Side-chain choices for a minibinder against a DUF951 protein

How can a small helical binder grip a surface that mixes charged side chains, a nonpolar patch and exposed loop backbone? This site on a bacterial DUF951 domain-containing protein poses that problem, with a charge-rich helix, strands bearing valine and leucine, and a loop containing proline, histidine and cysteine.

Target sequence: MLPDLQMKDQLRLRKPHPCGSYEWTVIRLGADIGLECNGCKHKVMLTRRELMKRMKTNLSQKERENMNVPQVSEKDID

Starting binder, 77 residues: NEDDPNESNDALEERLRRVARRAYIAAKRKGPRYKGTVERFYSRFAAFFWYDEPSERNRRDANRLIREIRRFIRMIQ

Predicted starting complex, target first:
């Protein structure tokens, strides 16, 4: 399942693109997902199923979740 | 004619990825003039192995792509 994909999200996939990069940028959201390789700028379209199979981490979502816990230095929450 | 009909889809994908990586490195050493050719290889790579259930036709096209990439590498050395 791919919760909360947003435009411009940075994704790390399980296997590298032949250029060596693991990281991709979401450039299209719809029935299929458009990605652009951060290393060589090649673009692909994947179904959500294909992306779920290949994605290791949504880096932007993790950063967004960290921003929803503001002032962690002020409180030791979580 | 080095195709192995008993090679798994995962093994074929890894072999294609490795050859495409070599083309990327070789083309990068030669400057930007081969960037378009390498991008076309990447587009064909994605067509074969980023989608569910690659077909028998996809496997044949992947092996053909490997041969084309190897020929390209030899030509630009």
């Amino acid at each position: 399942m791919l919760p909360d994909l947003q435009m411009k999200d940075q994704l790390r996939l399980r296997k590298p693109h032949p250029c060596g990069s693991y990281e991709w940028t979401v450039i299209r959201l719809g029935a299929d997902i458009g990605l652009e390789c951060n290393g060589c700028k090649h673009k692909v379209m994947l179904t959500r199923r294909e992306l779920m199979k290949r994605m290791k981490t949504n880096l932007s979502q993790k950063e967004r979740e960290n921003m929803n816990v503001p002032q962690v230095s002020e409180k030791d929450i979580d | 004619n080095e195709d192995d009909p008993n090679e798994s889809n995962d093994a074929l994908e890894e072999r294609l990825r490795r050859v495409a990586r070599r083309a990327y490195i070789a083309a990068k050493r030669k400057g930007p003039r081969y960037k378009g050719t390498v991008e076309r290889f990447y587009s064909r790579f994605a067509a074969f192995f980023w989608y569910d259930e690659p077909s028998e036709r996809n496997r044949r096209d992947a092996n053909r792509l490997i041969r084309e990439i190897r020929r390209f590498i030899r030509m630009i050395q």

All structures and binding effects here are computed predictions, not experimental findings. Each mutant carries one swap in the binder and is compared with the incumbent, the best design so far.

1. Binder W50, in helix 2, rests against target L13, L46 and R54 and has a backbone hydrogen bond to R54. Is W50->Y better, worse or a tie? Far better in the prediction, so it becomes the incumbent. Y50 contacts target V44, L46 and R54, and its backbone bonds to that of target T47. Binder A46 also reaches target V44, while binder E13 pairs with target R54. The smaller ring probably lets the helix settle against the nonpolar strands.

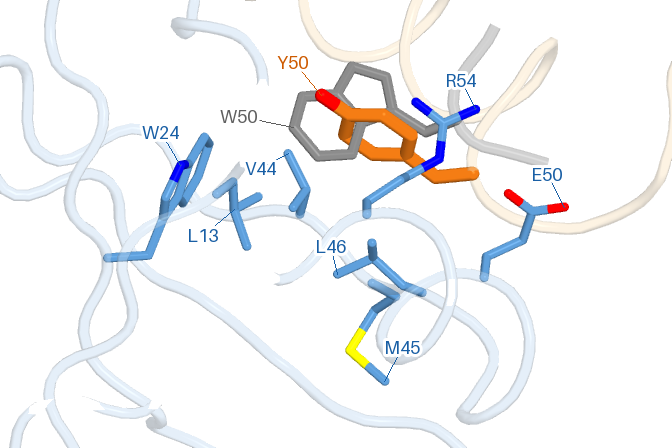
W50->Y with the old side chain gray, the new one orange, and target residues including L13, V44, L46 and R54 blue. Here and below, any dashes link polar atoms that lie close in one sampled model; some don't hold up in repeat predictions, and the text doesn't count them.

2. Binder Y42, in helix 2, lies against target H17, P18 and H42. How does Y42->S affect the favorability of binding? Predicted favorability goes down. Serine only grazes those residues, and binder Y50 loses its backbone bond to target T47. In this design, the ring may help seat the helix.

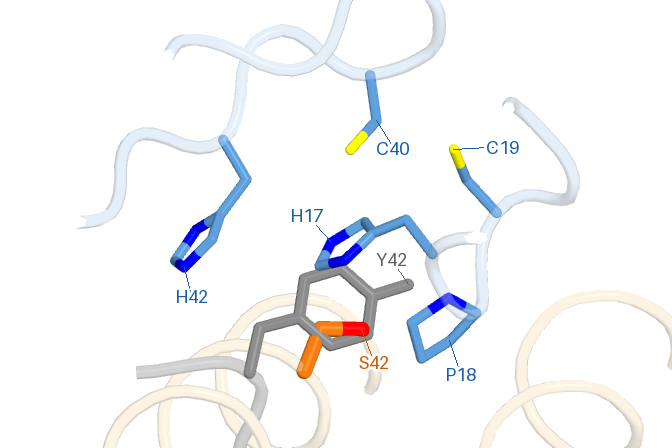
Y42->S beside target H17, P18 and H42.

3. Binder Y24, in helix 1, covers target C19. Is it true that Y24->M leaves binding unaffected? No, predicted binding drops sharply. The mutant has no reliable modelled placement, so its contacts are unknown. A flexible methionine may be a poor substitute for a flat ring over this loop.

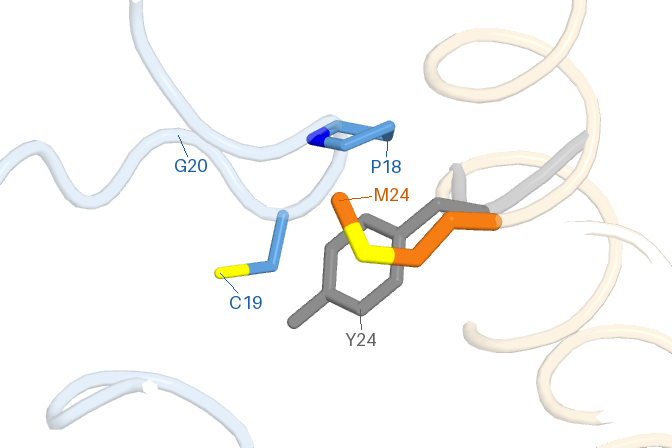
Y24->M, overlaid on the incumbent's pose, near target P18, C19 and G20.

4. Binder R57, in helix 3, makes no lasting contact with the target. Does R57->E weaken binding? No, predicted binding looks about the same, and the incumbent stays. Glutamate also finds no steady partner, which probably explains why reversing the charge matters so little.

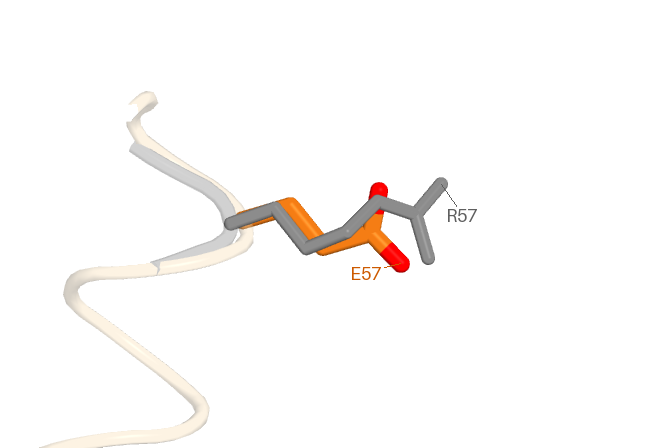
R57->E, with no target residue close enough to draw.

5. Binder E13, in helix 1, forms a salt bridge with target R54. How does the E13->Q mutant bind compared with the incumbent? It is predicted to bind far more weakly, and its position on the target becomes uncertain. Glutamine keeps roughly the same shape without the charge, suggesting that an acid is valuable near target R54 and K15.

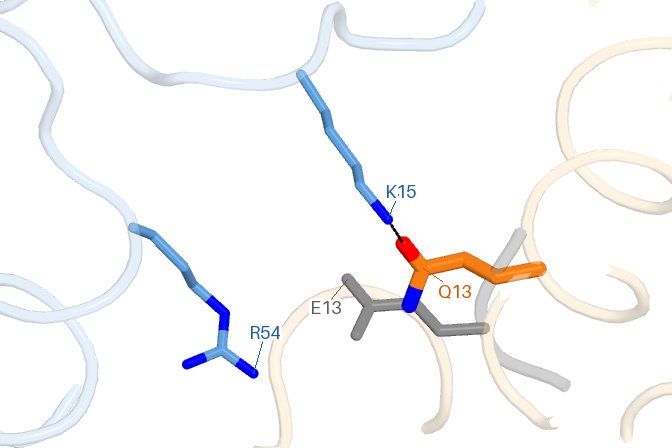
E13->Q with target K15 and R54.

6. Binder R21, in helix 1, touches target P18 and hydrogen-bonds to the backbone of P18 and C19. Would R21->L be preferred for engaging the target? No, the incumbent is expected to bind far better. No dependable bound arrangement emerges. Leucine's side chain cannot donate hydrogen bonds, so the swap likely removes an anchor on the loop.

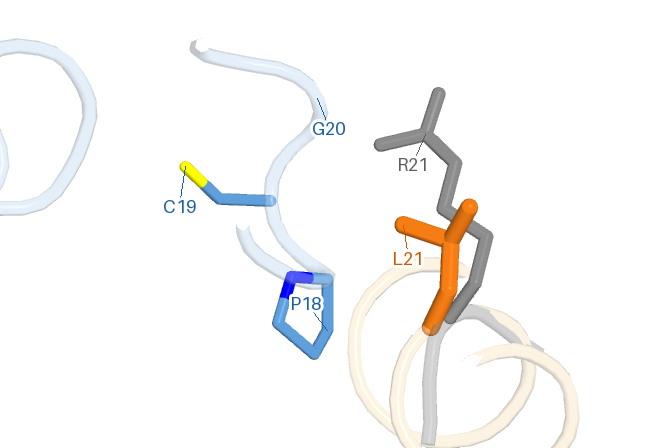
R21->L, overlaid on the incumbent's pose, beside target P18, C19 and G20.

7. Binder S43, in helix 2, hydrogen-bonds to target H42. Does S43->N rate as better, worse or a tie? Far worse, by prediction. Asparagine still bonds to that histidine, but binder Y50 loses its contacts with target V44, T47 and R54, while binder F49 comes against target L46 and R54. Making room for the longer side chain may shift the helix.

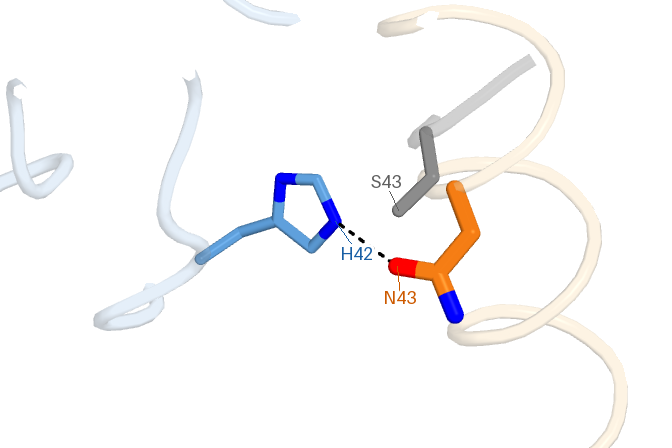
S43->N next to target H42.

8. With binder Y24 resting on target C19, what does Y24->N do to the favorability of binding? Computed favorability falls steeply, and the mutant cannot be placed with confidence. Since both polar asparagine and nonpolar methionine fall short, tyrosine's broad ring seems to be what counts.

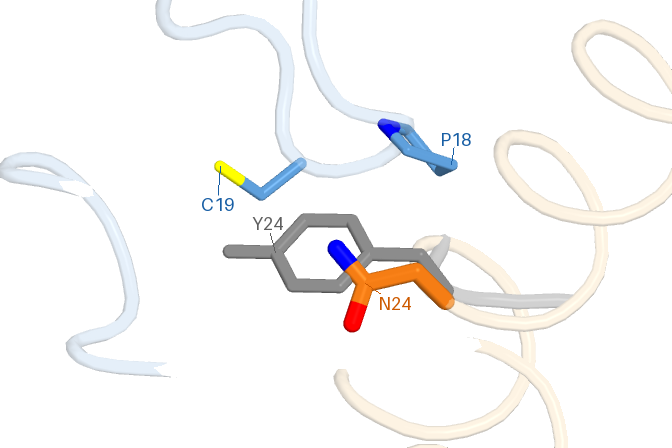
Y24->N, overlaid on the incumbent's pose, near target P18 and C19.

9. Binder F49, in helix 2, has a backbone hydrogen bond to target R54. Would F49->H leave binding unchanged? No, it is predicted to drop a long way. Histidine keeps that bond and touches target K15. Binder E13 switches its salt bridge from target R54 to K15, and binder S43 loses its bond to target H42. A polar ring here may unsettle the neighboring interactions.

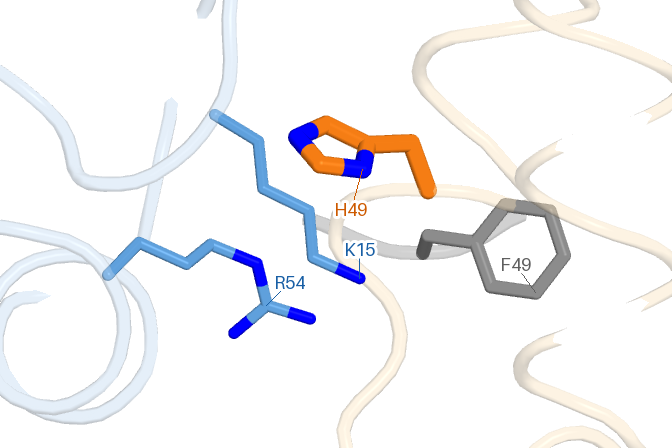
F49->H with target K15 and R54.

10. Binder Y51, in the loop after helix 2, contacts target D32 and T47 and hydrogen-bonds to D32. Does Y51->A weaken binding? Yes, in the model it does. Alanine makes only a backbone hydrogen bond to target R54, and binder S43 lets go of target H42. The new bond apparently does not repay the lost contacts.

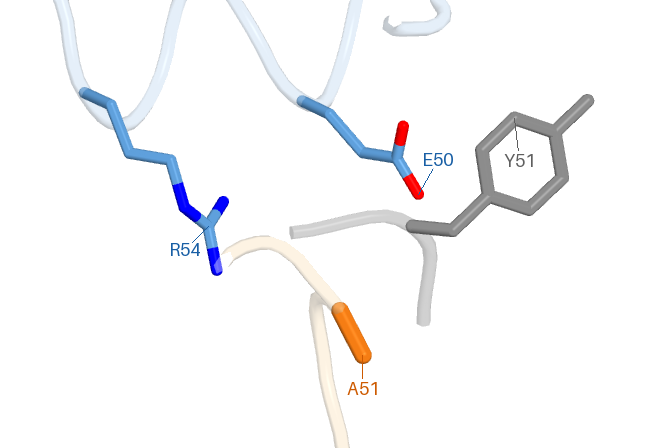
Y51->A near target E50 and R54, with the old binder overlaid on the new pose.

11. Binder E14, in helix 1, forms a salt bridge with target K15. How does E14->S bind relative to the incumbent? More weakly, according to the prediction. Serine has no steady target contact, and binder E53 ends up near the like-charged target E50. Losing the charge pair is the simplest explanation.

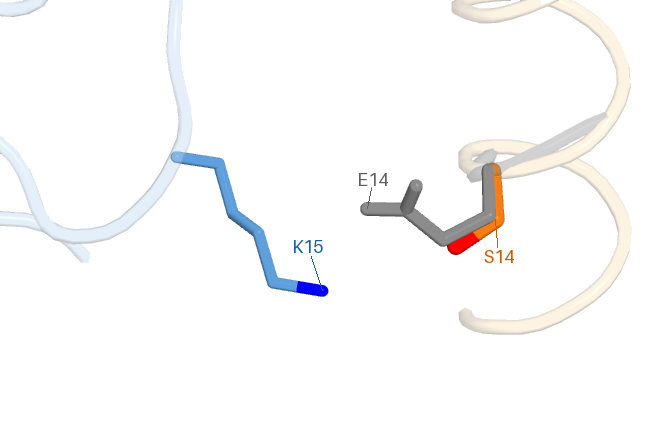
E14->S beside target K15.

12. Binder F49 meets target R54 through a backbone hydrogen bond. Would F49->A be preferred over the incumbent? Yes, it is predicted to bind better, and it is carried forward with Y50. Alanine keeps the bond, while binder Y42 gains contact with target C40 and binder F45 with target P18. Removing bulk may ease the fit against the loop. However, binder E13 loses its bridge to target R54 and binder A46 leaves target V44, so the contacts explain the gain only partly.

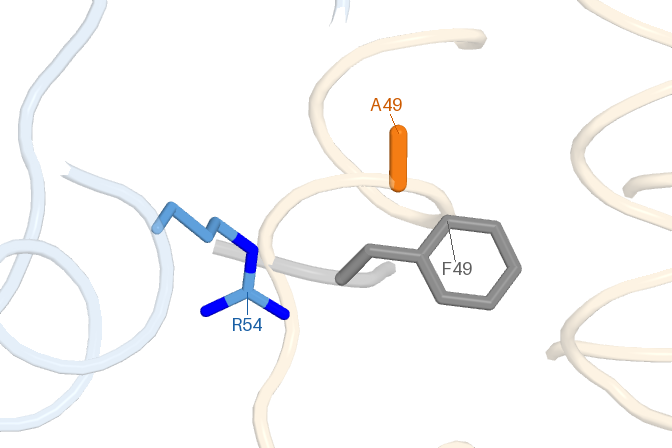
F49->A next to target R54.

13. Binder A49 now holds that backbone bond to target R54. Is A49->L better, worse or a tie? Worse, as computed. Leucine leans on target R54, while binder Y50 and Y51 lose their contacts with it. The salt bridge from binder E13 returns but evidently does not compensate. Together with phenylalanine and histidine, this suggests that larger side chains get in the way here.

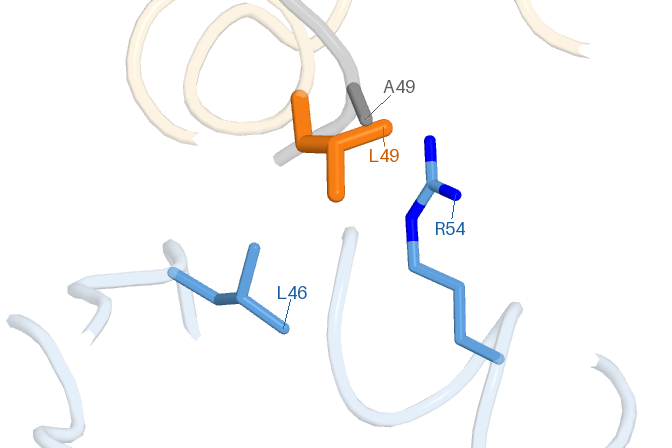
A49->L near target L46 and R54, with the old binder overlaid on the new pose.

14. Binder Y42 now touches target H17, P18, C40 and H42. How does Y42->S affect the favorability of binding with A49 in place? It is essentially unaffected in the prediction, and the incumbent keeps tyrosine. Serine again makes only glancing contact, but binder Y24 spreads onto target P18, perhaps compensating. The same swap was costly alongside binder F49, so its effect depends on the surrounding design.

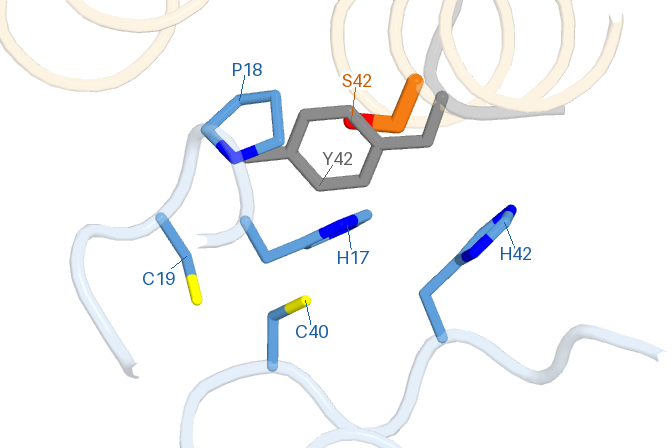
Y42->S with target H17, P18, C40 and H42.

15. Binder Y50 sits against target L46 and R54. Is it true that Y50->W makes no difference to binding? No, predicted binding falls greatly, and no trustworthy complex emerges. Tyrosine is thus favored with either phenylalanine or alanine before it, possibly because tryptophan's larger ring fits this patch poorly.

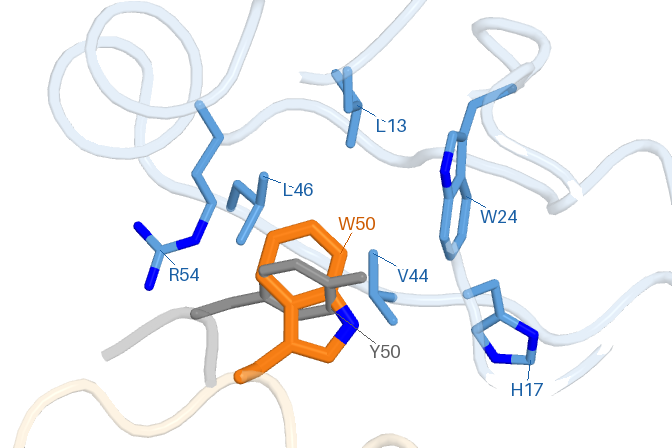
Y50->W among target residues including L13, V44, L46 and R54.

16. Binder Y51 now engages the target only through a backbone hydrogen bond to R54. Does Y51->V weaken binding? No, it is predicted to strengthen it, and the mutant becomes the incumbent. Valine keeps the bond, binder E14 adds close contact with target K15, and binder D52 loses a salt bridge to target R54. These changes do not clearly explain the gain. Branched valine may steady the loop better than tyrosine or alanine, although alanine was tried only alongside binder F49.

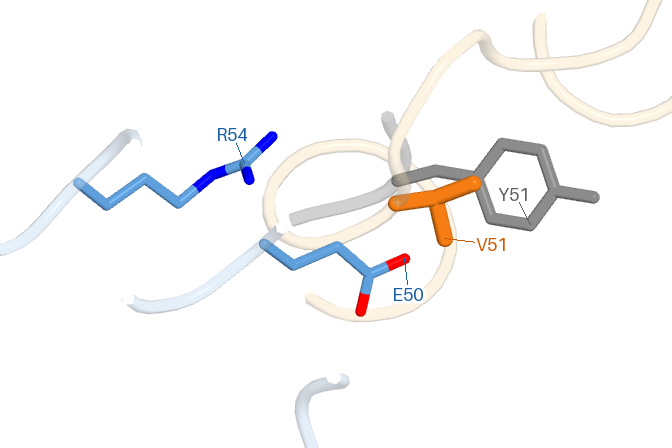
Y51->V near target E50 and R54.

The best design overall carries W50->Y/F49->A/Y51->V and is predicted to bind far better than the start, with a confidently modelled interface.

Final binder: NEDDPNESNDALEERLRRVARRAYIAAKRKGPRYKGTVERFYSRFAAFAYVDEPSERNRRDANRLIREIRRFIRMIQ

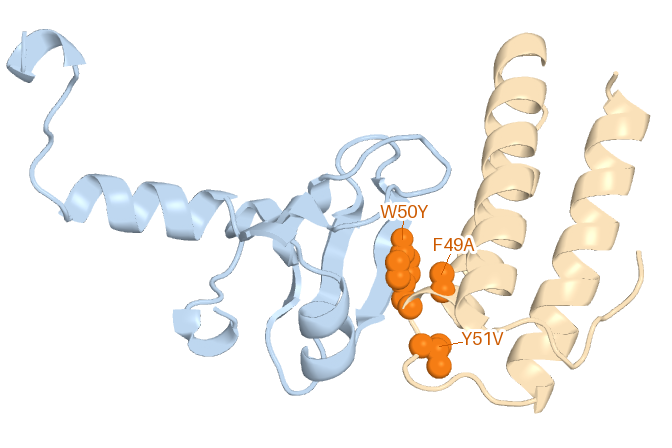
The final complex, with the target pale blue, the binder pale orange and side chains that differ from the start as orange spheres.

What does this target want from a binder? Along its K15 to C19 loop, the predictions favor an acid at binder position 14, arginine at 21 to bond with the backbone, and tyrosine at 24 to cover the cysteine. Binder R17, A20 and F45 add contacts there but were not varied. An acid at 13 is also favored, though it was tested only while it bridged to target R54. Small serine suits position 43, whereas the value of a ring at 42 depends on context.

Around target V44, L46 and R54, the predictions favor alanine at binder position 49, tyrosine at 50 and valine at 51. The tyrosine supplies the packing, its neighbors make backbone hydrogen bonds, and binder D52 pairs with target R49 and K53. The predictions argue against bulk at 49, tryptophan at 50, alanine at 51 and asparagine at 43, and against stripping helix 1 of E13, E14, R21 or Y24.